The target is an antitoxin Xre/MbcA/ParS-like toxin-binding domain-containing protein from Paenibacillus.

Target sequence: MFLLGYSFSRKTFKIKSTFFQIGFKRLKDELLIVGLGGYDVYFSEGIYMSMKELYLAEFNQGSWDSFVQLFEKSYLHVDPKWAECAEQRGIPADISKVILVEMGEYALRWIDMKVPALGDESPASYLEYGDTNALRAAIMRMPR

Starting binder: DKERIMLMKIVNYLQWVLYTIEISDHPKFNPKRIRNRLKEILEILEKIKDGSEYKEQIEIIIEMTKFLIEALQ

Here is the predicted structure of the unmutated complex.
């Protein structure tokens, strides 16, 4: 895969990426109403939306089940050692099936990495705190 | 508010796209399909911008979307 102006494009893109992160923070603060501007609030009227709540609101079990089925054939070729490691780490089997097919062994590192689109939390943090369906919805939103 | 939620989802998608580009060595992705999706998003944003109470935010989102489209050529 060739990027536009390999070395130059990466530097220019990295500078813009930093500006994007500042912009994303501003946009999330202004659109997500993280508890400051959202005092329309009274508890029956205005409920704040975190990234986890955005994902959870989108989660649909049938959609997830159908999505996972797309990975069944490819999963047959996943190295059994990776699957065993994922199981030992407590990653739900349906989640591990998807991420191992898409990322291979890298999935086992990715699970512990902070991801900006997860609110700078790791997938493992989502699992640890019981936000598993929010993580499933987040995985479905990853660009492909 | 439906428009606000839609804008939040678009921002979230842009954040995923940026992330995917930054780590492209590992995850699979289809640049043409993502670029086409971004073009669809851009059309929606341009249509609603001038009538929206979120005009300033939409203008920022448009700039980000255009940059990502360019990056995926």
């Amino acid at each position: 895969m060739f990027l536009l102006g390999y070395s130059f494009s990466r530097k220019t893109f990295k500078i813009k990426s930093t500006f994007f992160q500042i912009g994303f923070k501003r946009l999330k603060d202004e659109l997500l109403i993280v508890g400051l501007g959202g005092y329309d609030v009274y508890f029956s009227e205005g409920i704040y939306m975190s990234m986890k709540e955005l994902y959870l609101a989108e989660f649909n079990q049938g959609s997830w089940d159908s999505f996972v089925q797309l990975f069944e054939k490819s999963y047959l070729h996943v190295d059994p050692k990776w699957a065993e490691c994922a199981e030992q780490r407590g990653i739900p089997a349906d989640i591990s099936k998807v991420i191992l097919v898409e990322m291979g062994e890298y999935a086992l590192r990715w699970i512990d990495m902070k991801v900006p689109a997860l609110g700078d939390e790791s997938p493992a943090s989502y699992l640890e705190y019981g936000d598993t369906n929010a993580l499933r919805a987040a995985i479905m939103r990853m660009p492909r | 508010d439906k428009e606000r939620i839609m804008l939040m989802k678009i921002v979230n998608y842009l954040q995923w796209v940026l992330y995917t580009i930054e780590i492209s060595d590992h995850p699979k992705f289809n640049p043409k399909r993502i670029r086409n999706r971004l073009k669809e998003i851009l059309e929606i944003l341009e249509k609603i911008k001038d009538g929206s109470e979120y005009k300033e935010q939409i203008e920022i989102i448009i700039e980000m979307t255009k940059f990502l489209i360019e990056a995926l050529q």

All structures and binding outcomes here are computed predictions, with no experiment behind them.

## Step 1: K9->R and Q15->M

Upon K9->R and Q15->M, the complex is predicted to form less readily. Both sit in the binder's first helix. Arginine keeps lysine's salt bridge to target E58, but loses the backbone hydrogen bond to target R141 and brings its positive charge close to that residue. Methionine still lies against target F24, P116 and A117, but gives up the hydrogen bond to K28. The binder also shifts, and either mutation could be responsible for the setback.

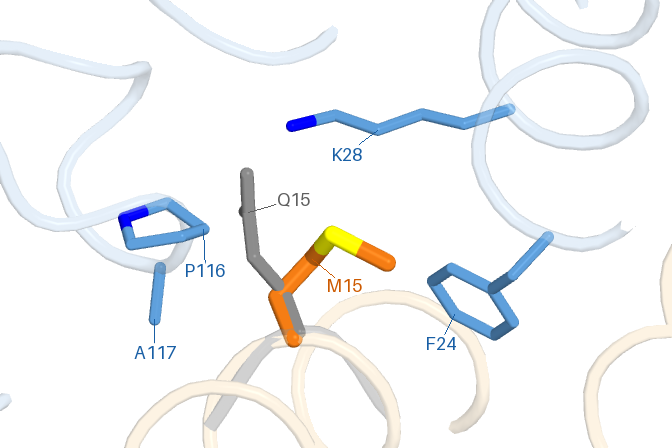
Q15->M near target F24, K28, P116 and A117, with the old binder laid onto the new pose, the old side chain gray, the new one orange and target residues blue. Here and below, any dashes link polar atoms that lie close in one sampled model; a bond that most other predictions lack is treated as absent in the text.

## Step 2: R4->K, V17->M and E56->Q

With R4->K, V17->M and E56->Q, predicted binding weakens sharply. In the starting design, binder R4 hydrogen-bonds to the backbone of target L31, V17 rests against target P143, and E56 makes no lasting contact. The variant cannot be placed reliably on the target, so there are no new contacts to explain the loss.

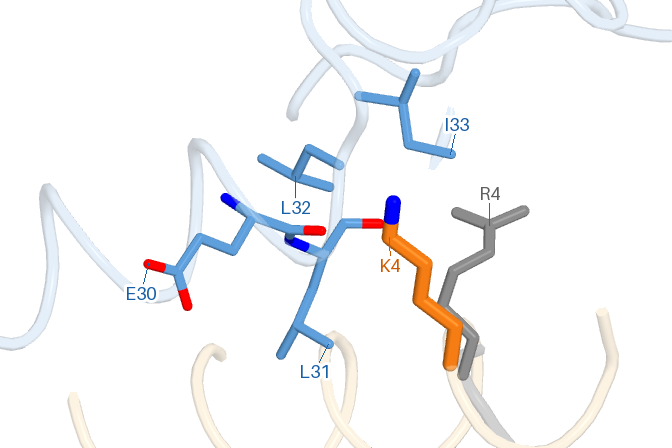
R4->K near target E30, L31 and L32, with the variant laid onto the earlier design's pose.

## Step 3: Q15->E

Adding Q15->E to the binder should make binding tighter. Glutamate is nearly the same shape as glutamine and keeps the contacts with target F24, P116 and A117. Its negative charge turns the hydrogen bond to target K28 into a salt bridge, the likely source of the gain. This variant becomes the running best.

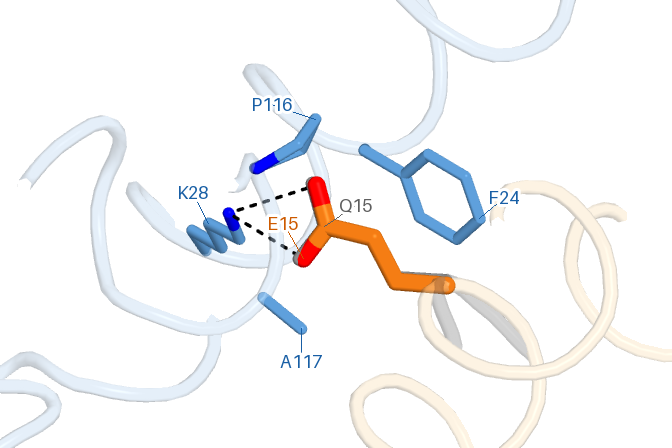
Q15->E among target F24, K28, P116 and A117.

## Step 4: K9->Y and L14->Y

Relative to the running best, K9->Y and L14->Y greatly weaken the predicted association. Tyrosine cannot reproduce the salt bridge from binder K9 to target E58, and it may be too bulky where L14 meets target F24. Both ideas remain guesses, since the variant has no trustworthy bound structure.

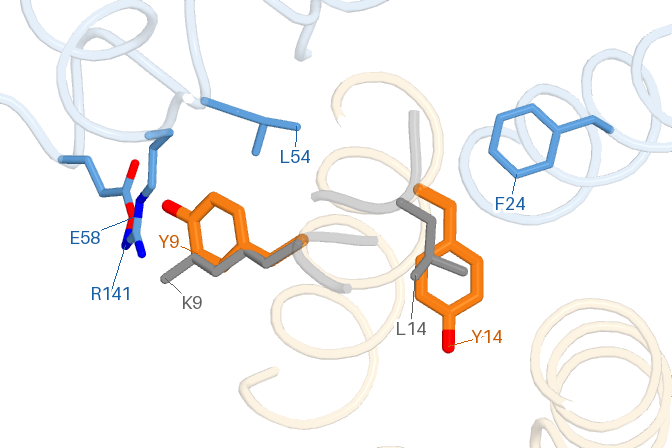
K9->Y and L14->Y with target F24, L54, E58 and R141.

## Step 5: L14->M, L68->Q and A71->E

L14->M, L68->Q and A71->E in the binder produce looser predicted binding than the running best. Methionine preserves the contact with target F24. In the third helix, glutamine gives up leucine's contact with target F20, while glutamate reaches target F13. Polar side chains plausibly suit this aromatic patch poorly, though polar links to target R26, E30 and R144 also disappear elsewhere.

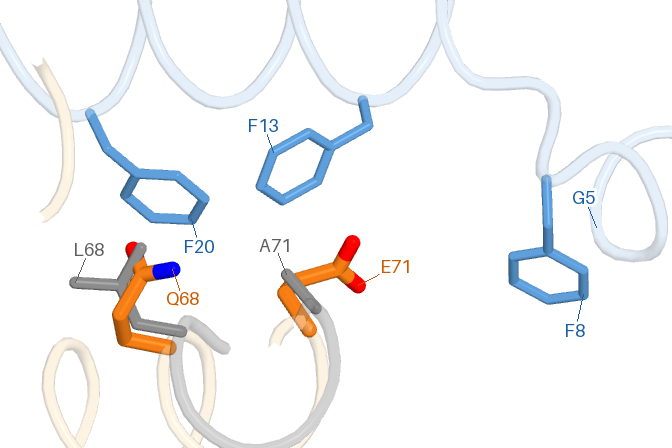
A71->E and L68->Q near target F8, F13 and F20.

## Step 6: R33->F and Y54->R

In the R33->F and Y54->R variant, predicted recognition of the target is poorer than in the running best. Binder R33, in the second helix, donates a hydrogen bond to the backbone of target R144, which a phenylalanine side chain cannot do. Binder Y54, in a loop, leans on target L31. Each replacement only grazes its partner, so both may contribute.

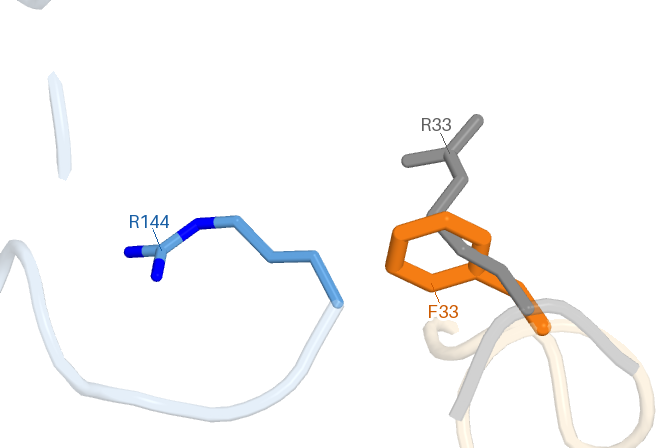
R33->F beside target R144.

## Step 7: L14->F, E15->A and E22->A

Upon L14->F, E15->A and E22->A, the complex is expected to form far less readily. The alanines remove the groups that make a salt bridge to target K28 and a hydrogen bond to target S17, while phenylalanine adds bulk beside target F24. No dependable binding arrangement emerges, and the three effects cannot be separated.

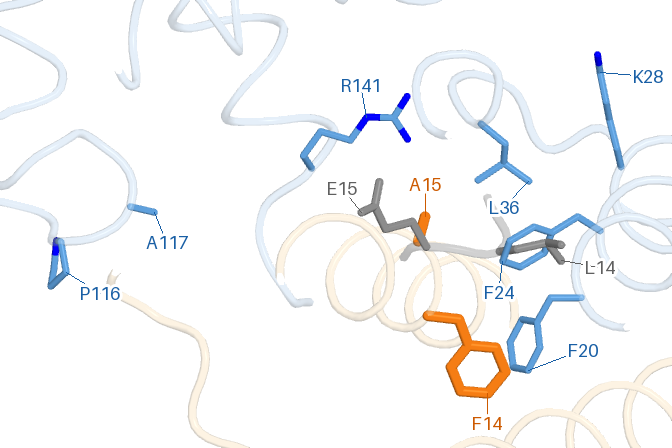
E15->A and L14->F near target F20, F24, K28, P116 and A117.

## Step 8: M8->L and L18->H

With M8->L and L18->H, predicted binding improves. Binder L8 keeps methionine's hydrophobic contacts with target L31 and L32, though not the one with K28. Further along the first helix, L18 touches target F20, whereas histidine also reaches F24 and hydrogen-bonds to S17. A polar ring seems well matched to a spot where a hydroxyl adjoins aromatic residues, but neither mutation is tested alone. Both enter the running best.

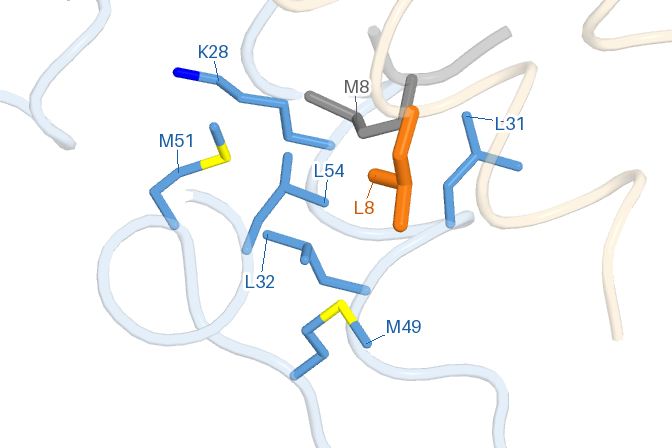
M8->L near target K28, L31 and L32.

## Step 9: R33->G and M64->Q

Adding R33->G and M64->Q to the binder should make binding much weaker. Glycine loses the hydrogen bond to the backbone of target R144 and may also loosen the second helix. Binder M64 lies across target F20, G23 and F24. Glutamine still meets the phenylalanines but leaves G23, and its amide is probably a poor match for this nonpolar surface.

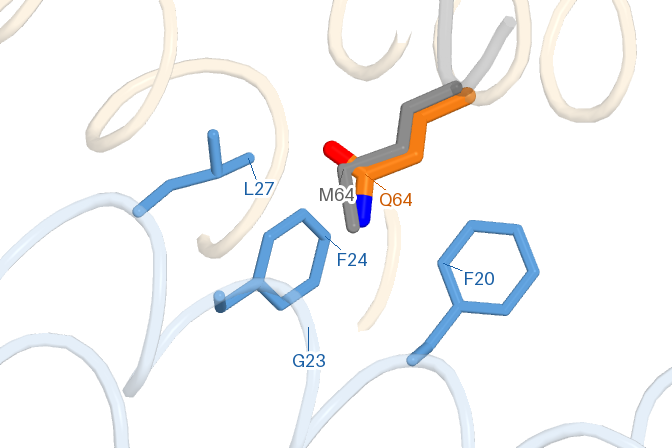
M64->Q against target F20, G23, F24 and L27.

## Step 10: L8->I, V11->K and Q57->E

Relative to the running best, L8->I, V11->K and Q57->E weaken the modelled association considerably. Binder position 8 moves from target L31 and L32 to Y42 and L54. Position 11, formerly a valine against target L27, now puts a charged side chain beside F24 and L27. Position 57 loses its hydrogen bond to target E30. Binder R4 and L7 also release target L31, suggesting that this end of the interface is broadly disturbed.

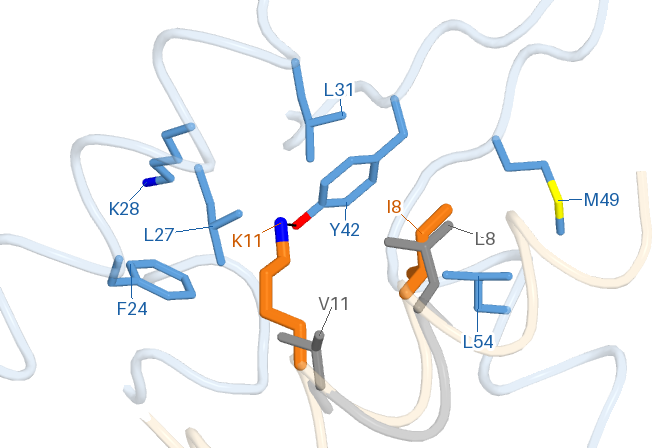
V11->K and L8->I with target F24, L27, L31, Y42 and L54.

## Step 11: I60->E

I60->E in the binder, when compared with the running best, produces looser predicted binding. In the third helix, isoleucine nestles against target R26 and L27. Glutamate still touches L27 and forms a salt bridge with R26, while binder L68 loses target F20. The charge pair apparently fails to repay the loss of hydrophobic bulk, a reminder that a new salt bridge need not be a net gain.

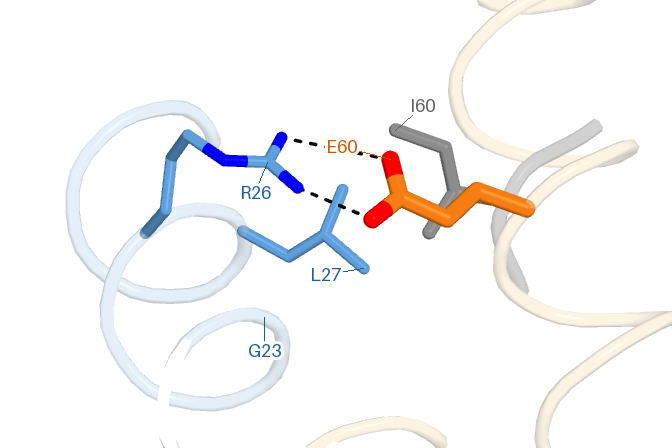
I60->E near target G23, R26 and L27.

## Step 12: L7->F and N12->V

In the L7->F and N12->V variant, predicted recognition is far poorer than in the running best. Phenylalanine keeps leucine's contact with target L31. Valine stays against target M51 and Y55, but cannot make asparagine's hydrogen bonds to Y55 and R141, and binder K9 loses its hold on R141 too. The missing hydrogen bonds are a plausible cause, although L7->F may share the cost.

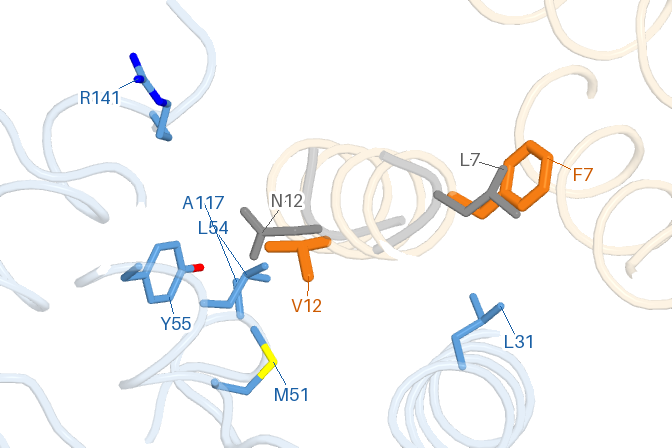
N12->V and L7->F with target L31, M51, Y55 and R141.

## Step 13: N12->F

Upon N12->F, the complex is predicted to form much less readily. The ring spreads over target K28, M51, L54 and Y55, yet the hydrogen bonds to Y55 and R141 vanish, as does the one from binder W16 to Y55. This lone mutation shows that position 12 matters, probably because wider packing cannot replace a small amide's polar network.

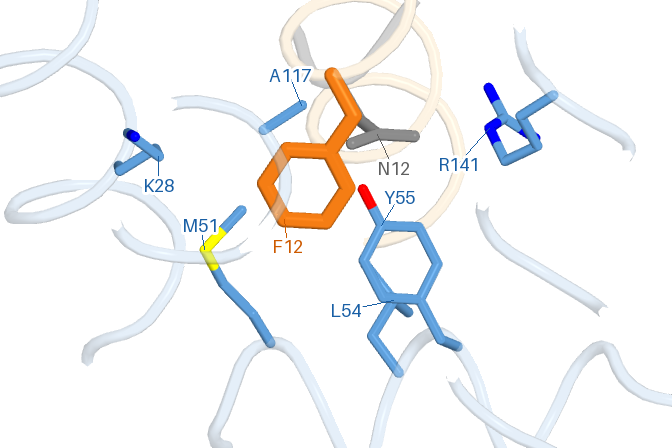
N12->F among target K28, M51, L54, Y55 and R141.

## Step 14: E15->Q and E22->K

With E15->Q and E22->K, predicted binding weakens greatly. Glutamine reduces the salt bridge with target K28 to a hydrogen bond, undoing step 3. Binder position 22 still touches target F13 but with its charge reversed, which may be unwelcome on a target helix bearing R10 and K16. Binder N12 also loses its hydrogen bond to target R141.

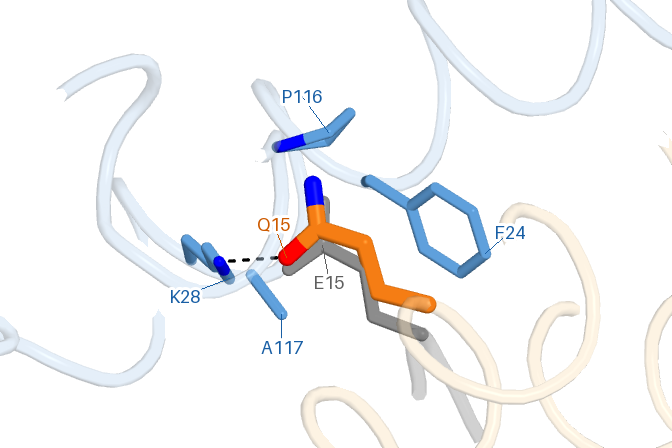
E15->Q with target F24, K28, P116 and A117.

## Step 15: N12->Y and R33->Q

Adding N12->Y and R33->Q to the binder should make binding far weaker. Tyrosine touches target K28, M51 and L54, but despite its hydroxyl it makes neither of asparagine's hydrogen bonds. Position 12 thus seems to need the right geometry as well as polarity. The shorter Q33 only brushes target R144, and both its hydrogen bond and that of binder N30 to the R144 backbone are lost.

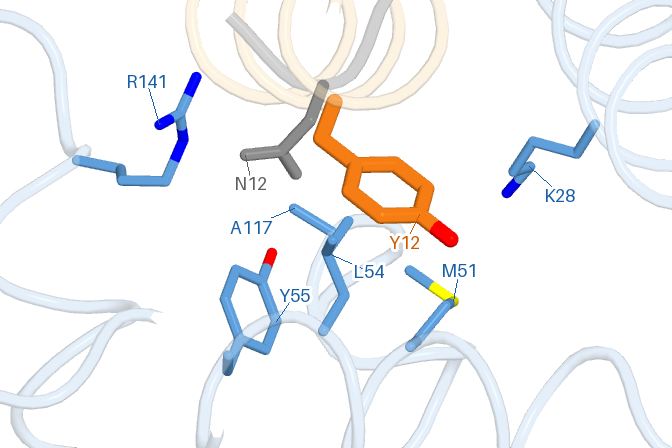
N12->Y near target K28, M51, L54, Y55 and R141.

## Step 16: P27->V, R37->E and Q73->A

Relative to the running best, P27->V, R37->E and Q73->A strengthen the predicted association. Binder P27, in the loop after the first helix, has no lasting target contact, whereas valine settles against target M103. Positions 37 and 73 stay off the target before and after. The added hydrophobic contact may help, but indirect effects of the other mutations cannot be excluded. All three are carried forward.

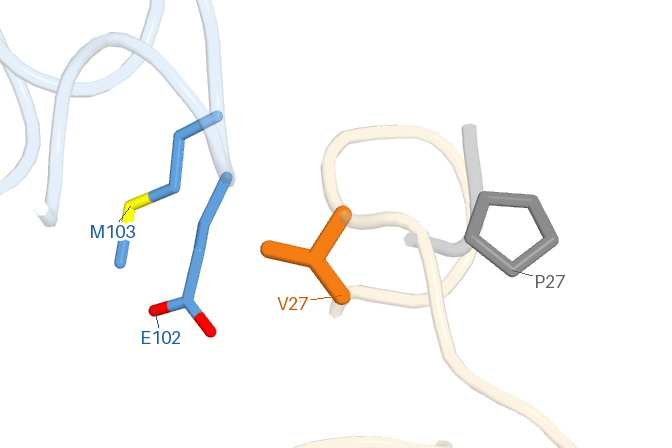
P27->V near target E102 and M103, with the old binder laid onto the new pose.

## Step 17: I5->A

I5->A in the binder produces predicted binding about equivalent to that of the running best. Isoleucine only skims target M49, and alanine loses even that, so this side chain appears to contribute little. The running best keeps I5.

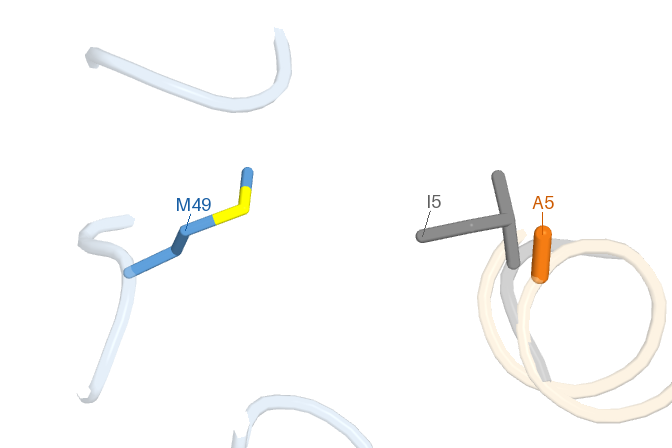
I5->A beside target M49.

## Step 18: K9->R, L14->E and I34->M

In the K9->R, L14->E and I34->M variant, predicted recognition is much poorer than in the running best. The binder moves on the target: position 9 leaves target L54, E58 and R141, position 14 leaves F24, and position 34 trades P143 and R144 for F19. A charge facing target F24 could be disruptive, but with such a rearrangement no single mutation can be blamed.

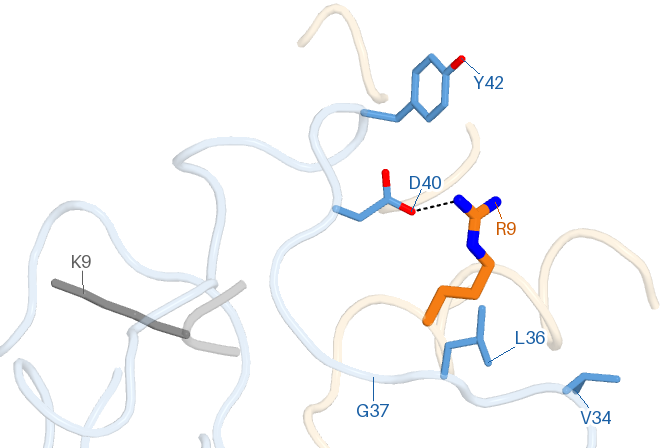
K9->R near target V34, L36, D40 and Y42, with the old binder laid onto the new pose.

## The overall best design

The best design comes from step 16 and carries M8->L, Q15->E, L18->H, P27->V, R37->E and Q73->A. Its interface is modelled with confidence, and it is predicted to bind far better than the starting design.

Final binder: DKERIMLLKIVNYLEWVHYTIEISDHVKFNPKRIRNELKEILEILEKIKDGSEYKEQIEIIIEMTKFLIEALA

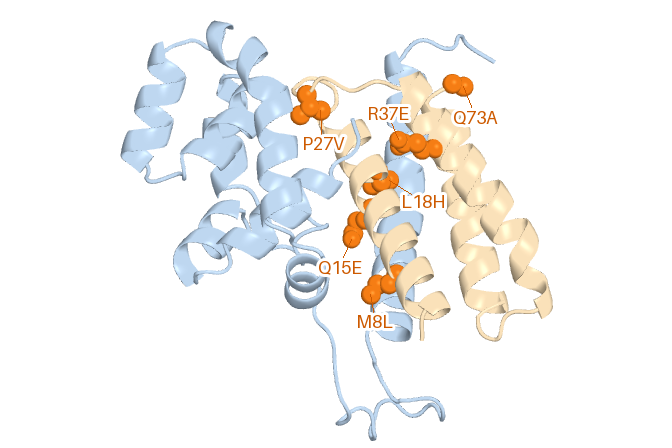
The whole final complex, with the target pale blue, the binder pale orange and side chains that differ from the start as orange spheres.

## What this target wants

The predictions favor a first helix with precisely placed polar groups. Single mutations give the firmest evidence: a small amide at binder position 12 for target Y55 and R141, and glutamate at 15 for target K28. Grouped mutations also support binder K9 facing target E58, H18 and E22 near target S17, and R33 reaching the backbone of target R144. Binder W16 and Y19, never varied, lie against the target loop around V115.

Around these, the predictions favor nonpolar side chains at binder positions 8, 11, 14, 60, 64 and 68, covering target F20, F24, L27, L31 and L32, and possibly valine at 27 for target M103. Binder position 5 tolerates trimming.

The predictions argue against replacing binder N12 with valine or an aromatic ring, removing the charge at 15, and exchanging hydrophobic packing for a salt bridge at 60. Less certainly, they discourage polar or charged replacements at binder positions 11, 14, 64 and 68, and aromatic rings at 14.